# Reshaping a minibinder against plantacyanin

Plantacyanin is a small plant protein of the blue copper family. The target here came from Dendrobium and may represent one domain of the protein.

Target sequence: MAQQRLWVALLVILLLKSKPTESHRYVVGDNEGWTYGVSGWPNGKVFYHNNVLVFNYEAGIHNVVRVNRQEYETCQPKPSSKTYDSGHDEFRLKKGMNYFICGMPGHCQLAGMKISINAH

Starting binder, 91 residues: QDLDEIEALLEELLAYFEQHGDPGDPQVQELIEFLKVMIEEVRQMKRRLKRNAGRSRAYRRRILQKMMRAFRRLMRIFMEKLREYLEEQAQ

A model of the two together, with the target as the first chain:
């Protein structure tokens, strides 16, 4: 009786502690994927650290650059930034602000291919 | 064919702004740069269709539909900027 309630309480605590661990996968832009005008896609969604963003796009037309706030605001990644251009890229969210842009000319600055996400 | 016509119309509009637009007006320069993005997108769409010429007609139609949806999002953004410019010219 008391042992069974203890095991149930421990199971509930374990389940609560395991809730924030990944594995939610979000396809950026939903059915349209990583494309023009995607900047509003995160609105109304709640993200946690270790969630995964999936970027689907045509290789050669778009790319993905993970950037800091200043690079996001200016759409100018540093030359040392890693550019992902496979057509399907996955990124694990860090706690706090996460920024992603398309580095193709004009796509970030003019065509709304930038997103910012606060992961709890 | 339709993409060739779209590209030609965008190139004519680009030429119009390059020839008649005020080069000192930041809005004119933004429209010019935006048109270049749109023209490159159409060129990429044409290249993608050419690379897939050996695929079925159904497959190529599906690719074109996806590309046209993306292009319409880009066009919507451009049309908003163009409308803002034209409204300011009318003042």

The target's site was mostly loop, including Glu32, Thr35, Tyr36, Glu58, Gly60, Ile61, Pro105 and Gly106, with His107, Leu110 and Ala111 in helical segments. The binder faced it with helices 2 and 3. Each round applied several substitutions to the parent, the best design up to that point. All structures and effects described here are computed predictions, untested in the laboratory.

## Round 1: V37L, E41M, R48N, R73N

The predicted effect of these substitutions was strongly negative. In the parent, Val37 lay against the target's Gly106, Glu41 hydrogen-bonded to its Tyr36, Arg48 paired with its Glu58, and Arg73 bonded to its backbone at Tyr36 and Gly37. The variant could not be placed reliably, perhaps because so many polar anchors changed at once. The starting design remained the parent.

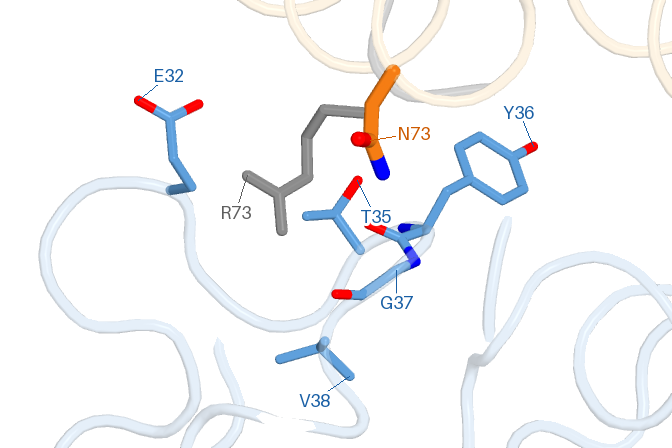
R73N, laid onto the parent's pose near target Glu32, Thr35 and Tyr36, with the old side chain gray, the new one orange and target residues blue. The close-ups each come from a single predicted structure, whose polar contacts are dashed; a bond that most other predictions lack is treated as absent in the text.

## Round 2: V37M, E40N, Q44V, A70I

This set was predicted to be helpful and became the parent. On helix 2, Met37 reached beyond the target's Gly106 to His107 and Leu110, Val44 kept the contact with Ile61, and position 40 still had no stable partner. On helix 3, Ile70 settled against target Tyr36 and Glu58, where alanine had only grazed the surface. Fuller nonpolar packing plausibly contributed, though no single substitution can take the credit.

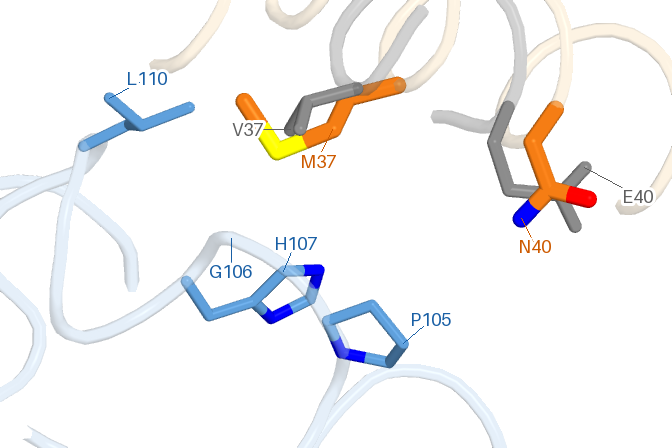
V37M and E40N, shown with target Pro105, Gly106, His107 and Leu110.

## Round 3: E33T, E41V, I70M

The predicted effect was positive, and all three substitutions were carried forward. Thr33 rested on the target's Leu110, which glutamate had hardly reached. Val41 exchanged a hydrogen bond to target Tyr36 for packing against Tyr36 and Ile61, and Met70 met the same pair from helix 3. This suggests that the patch suited hydrophobic side chains, which can be buried without the cost of stripping water from a charge.

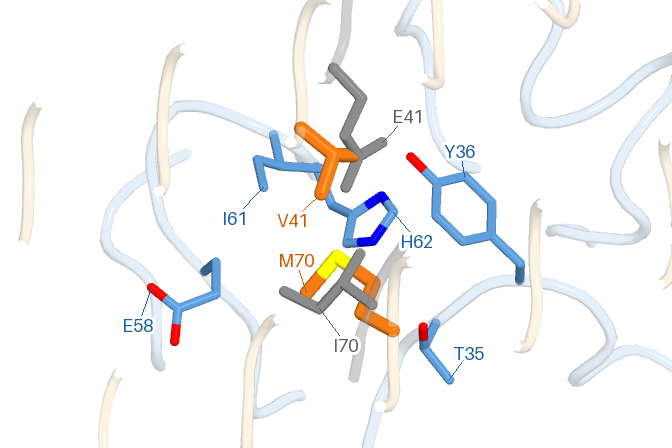
I70M and E41V beside target Tyr36, Glu58 and Ile61.

## Round 4: M37I, K66R, R73K

These substitutions were predicted to be harmful and were dropped. Ile37 added the target's Tyr36 to its contacts, while Arg66 and Lys73 formed salt bridges with target Glu58 and Glu32, respectively. However, position 73 lost its hydrogen bond to the Tyr36 backbone, and the binder's Arg69 lost its bridge to Glu32. With such mixed changes, the contacts gave no clear explanation.

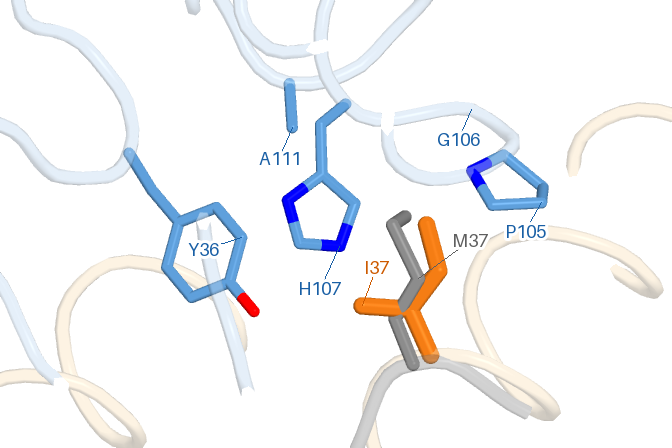
M37I near target Tyr36, Gly106 and His107.

## Round 5: E30Y, F34S, R48H, R73N

This combination had a negative predicted effect, so the parent stood. Tyr30 stayed on the target's Leu110, but the small, polar Ser34 lost the contact phenylalanine had made there. His48 offered target Glu58 a hydrogen bond in place of a salt bridge, and Asn73 scarcely reached Tyr36. Shortening these side chains probably loosened several parts of the interface.

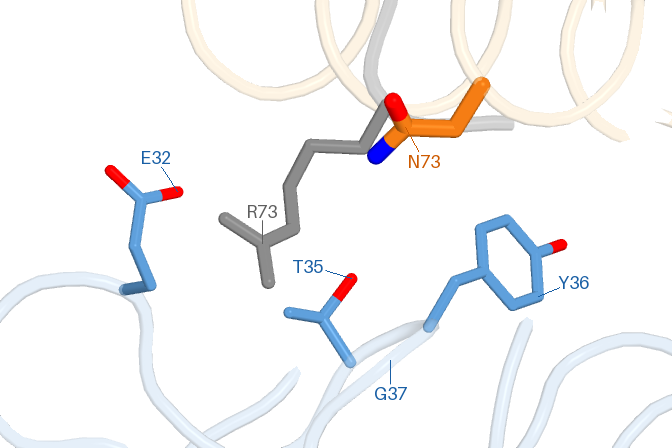
R73N with target Glu32, Thr35, Tyr36 and Gly37.

## Round 6: F34L, R57E, R73K

The predicted effect was strongly positive, making this variant the parent. Leu34 preserved packing on the target's Leu110, and position 57 stayed clear of the interface. Lys73 kept arginine's hydrogen bond to the target's Tyr36 backbone, packed on that residue, and took over the Glu32 salt bridge from the binder's Arg69. The binder's Asn40 also gained a bond to the target's Gly60 backbone. Lysine's double role may have helped, but R73K had also appeared in round 4, without the backbone bond, so context seemed to matter.

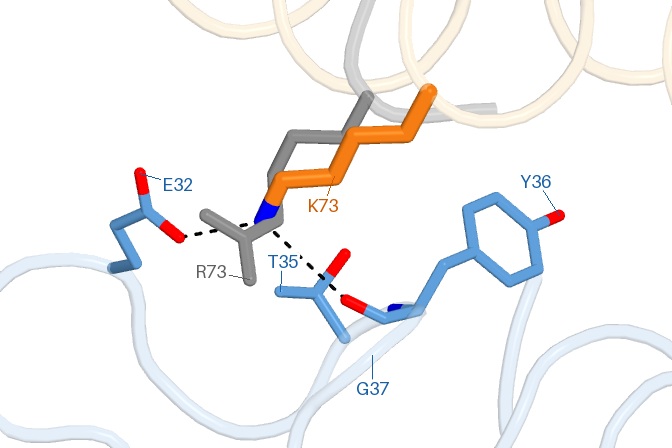
R73K beside target Glu32, Thr35 and Tyr36.

## Round 7: Q65E, M67H, M70I

The set was predicted to be very harmful and was discarded. Gln65 had no stable partner, whereas Met67 had lain against the target's Glu58 and Met70 against Tyr36 and Ile61. No dependable arrangement emerged for the variant. Losing both flexible methionines may have spoiled the fit, although Ile70 had been accommodated in round 2.

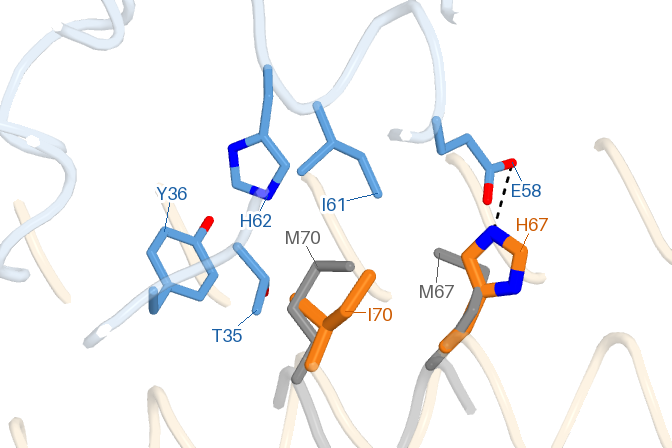
M70I and M67H near target Tyr36, Glu58 and Ile61.

## Round 8: T33I, N40L, L74M

A large negative effect was predicted, and the parent was retained. Ile33 and Met74 kept their predecessors' contacts with target Leu110 and Tyr36. Leu40 touched target Ile61, but its hydrocarbon side chain could not replace asparagine's hydrogen bond to Gly60. That loss may have contributed, though round 16 would show that the bond was not essential.

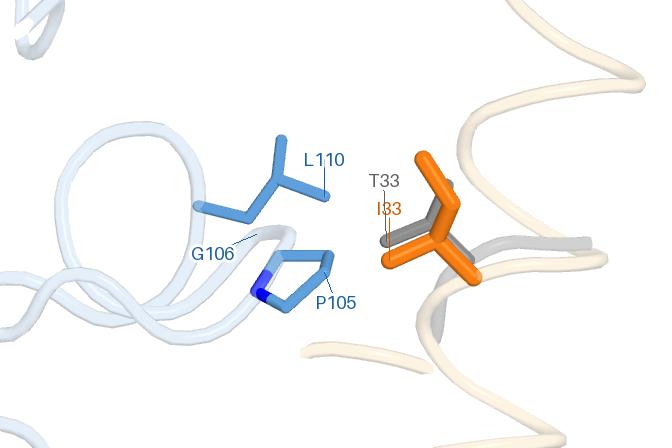
T33I with target Pro105, Gly106 and Leu110.

## Round 9: P26E, R55A, L74A

These substitutions were predicted to be harmless but brought no gain, leaving the parent in place. Binder positions 26 and 55 made no lasting target contact before or after. Ala74 still touched the target's Tyr36, suggesting that leucine's bulk was dispensable in this setting.

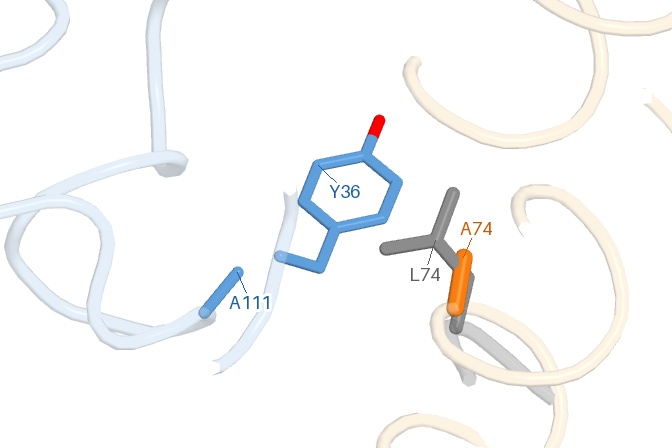
L74A near target Tyr36 and Ala111.

## Round 10: E30M, K73Y, L74W

The prediction was sharply negative, and nothing was kept. Glu30 had rested on the target's Leu110, while Lys73 and Leu74 had both met Tyr36. The variant's position on the target was uncertain. Tyrosine could not reproduce lysine's salt bridge to target Glu32, and two adjacent aromatic side chains may have crowded Tyr36.

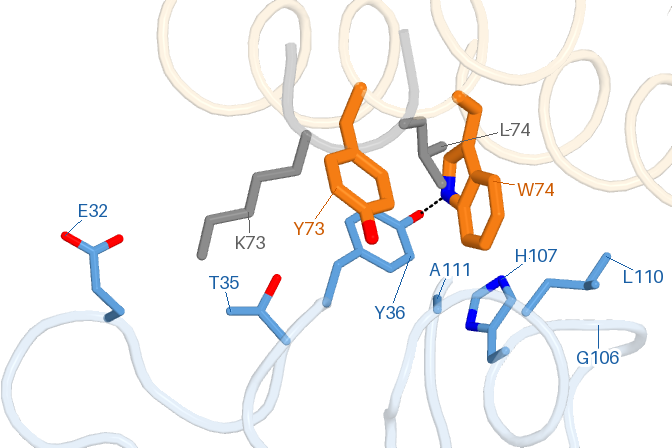
K73Y and L74W among target Glu32, Thr35, Tyr36 and Ala111.

## Round 11: D25N, R55A, K66R

The predicted effect was neutral, so the parent was unchanged. Binder loop positions 25 and 55 remained without partners. Arg66 formed a salt bridge with the target's Glu58, whereas lysine had only brushed Glu32. The new pair may have added little because the binder's Arg48 already engaged Glu58.

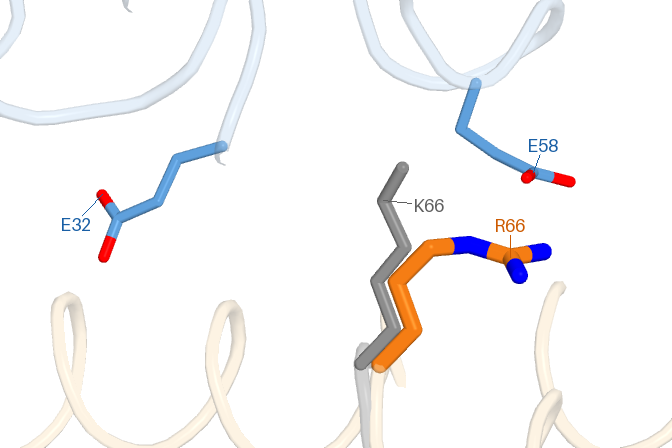
K66R with target Glu32 and Glu58.

## Round 12: N40M, K73E, L74V

This trio was predicted to be harmful and was set aside. Met40 lost the hydrogen bond to the target's Gly60. Glu73 and Val74 still touched target Tyr36, but the charge reversal removed lysine's backbone bond and its bridge to Glu32. The binder's Arg69 resumed that bridge, yet an acid near Glu32 was probably still unfavorable.

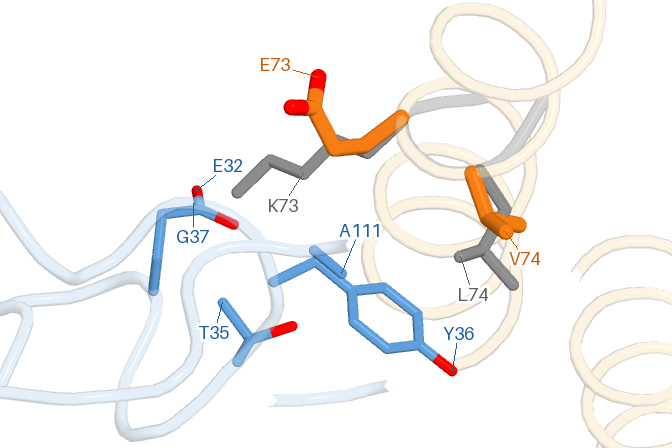
K73E and L74V beside target Glu32, Thr35 and Tyr36.

## Round 13: V41E, M70L, I77L

These changes were predicted to be severely harmful, and the parent stayed. Val41 had packed against the target's Ile61, Met70 against Tyr36 and Ile61, and Ile77 against Ala111. The variant yielded no trustworthy complex. Glu41 had been tolerated early on, but its charge may have fitted poorly alongside the reshaped side chains of helix 3.

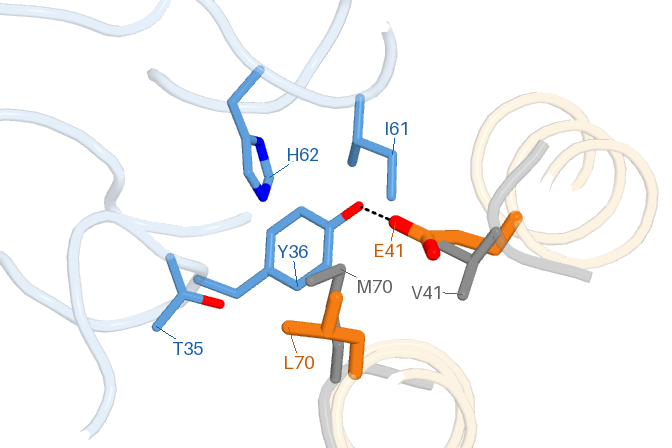
M70L and V41E near target Tyr36, Ile61 and His62.

## Round 14: T33Q, M37I, L74A

The predicted effect was strongly negative, and the variant was dropped. Gln33 gained a hydrogen bond to the target's Pro105 backbone, while Ile37 and Ala74 kept the same partners as before. Elsewhere, the binder's Asn40 and Lys73 lost their bonds to the target backbone, and Val41 moved from target Ile61 to Tyr36. Since L74A had been tolerated in round 9, suspicion fell more on the other two substitutions, which may have shifted the fit.

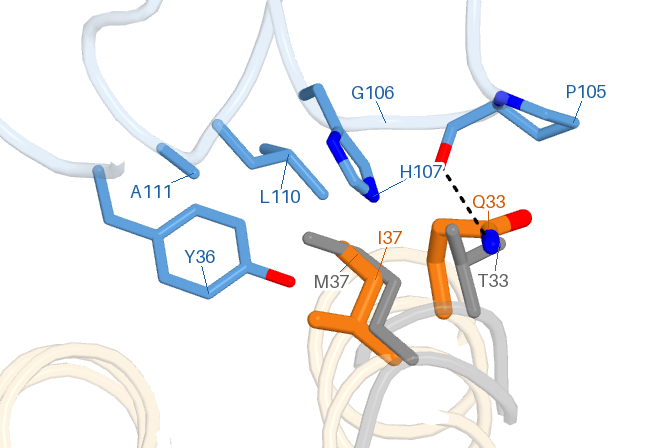
M37I and T33Q with target Tyr36, Pro105, Gly106 and Leu110.

## Round 15: E30Q, N40G, K66T

A negative effect was predicted, so none of these was adopted. Gln30 remained on the target's Leu110, and Thr66 lost only a glancing contact with Glu32. Gly40 gave up the bond to target Gly60, and neighboring Val41 left Ile61. Glycine may also have destabilized helix 2.

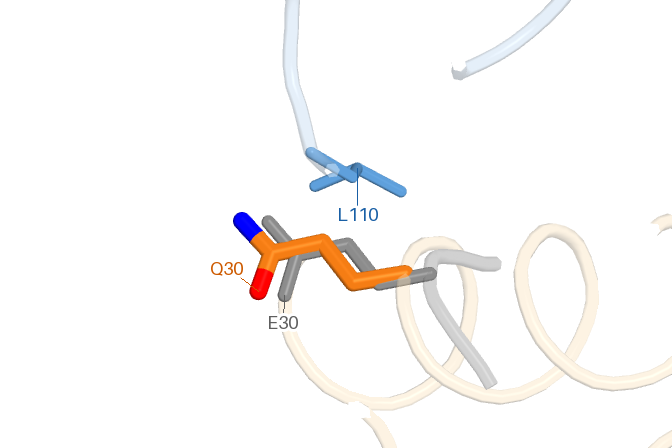
E30Q beside target Leu110.

## Round 16: E30G, N40D, M67F

Together these were predicted to be harmless, with no advantage over the parent. Gly30 only skimmed the target's Leu110, and Asp40 lost the Gly60 hydrogen bond. Phe67 extended methionine's packing from target Glu58 to Ile61, which Val41 no longer touched, and the binder's Lys66 paired with Glu58. Gains and losses may have cancelled.

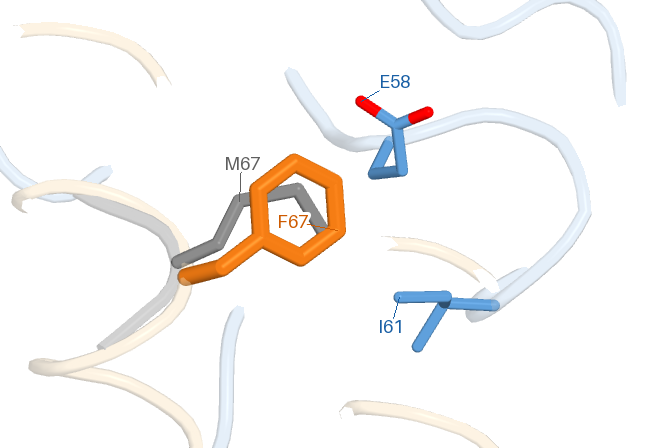
M67F near target Glu58 and Ile61.

## What the target wants from a binder

The round 6 design was the best overall, predicted to be far better than the start and modelled with a confident interface.

Final binder: QDLDEIEALLEELLAYFEQHGDPGDPQVQELITLLKMMINVVRVMKRRLKRNAGRSEAYRRRILQKMMRMFRKLMRIFMEKLREYLEEQAQ

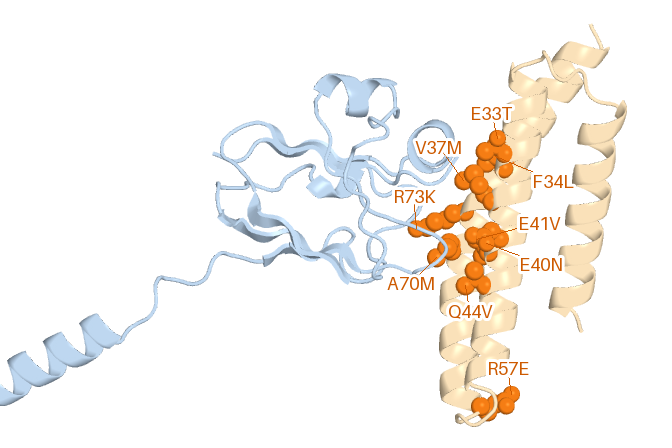
The final complex, with the target pale blue, the binder pale orange and side chains that differ from the start as orange spheres.

The predictions favored a mostly nonpolar center. The binder's Met37 covered target Tyr36, Gly106 and His107, its Met70 spanned Tyr36 and Ile61, and its Val41 and Val44 met Ile61. Binder Thr33 and Leu34 packed against target Leu110, and Ile77 against Ala111. Position 74, on target Tyr36, accepted leucine or alanine.

Around that center, the models favored long, positively charged side chains: Lys73 for the target's Glu32 and Tyr36 backbone, and Arg48 for its Glu58. Asn40, bonded to the target's Gly60 backbone, appeared useful but replaceable.

The predictions argued against an acidic, short or aromatic residue at binder position 73, tryptophan at 74, serine at 34, and replacing the methionines at 37 or 70. Because substitutions always came in groups, these preferences remain inferences, and an extra hydrogen bond or salt bridge did not reliably signal a better design.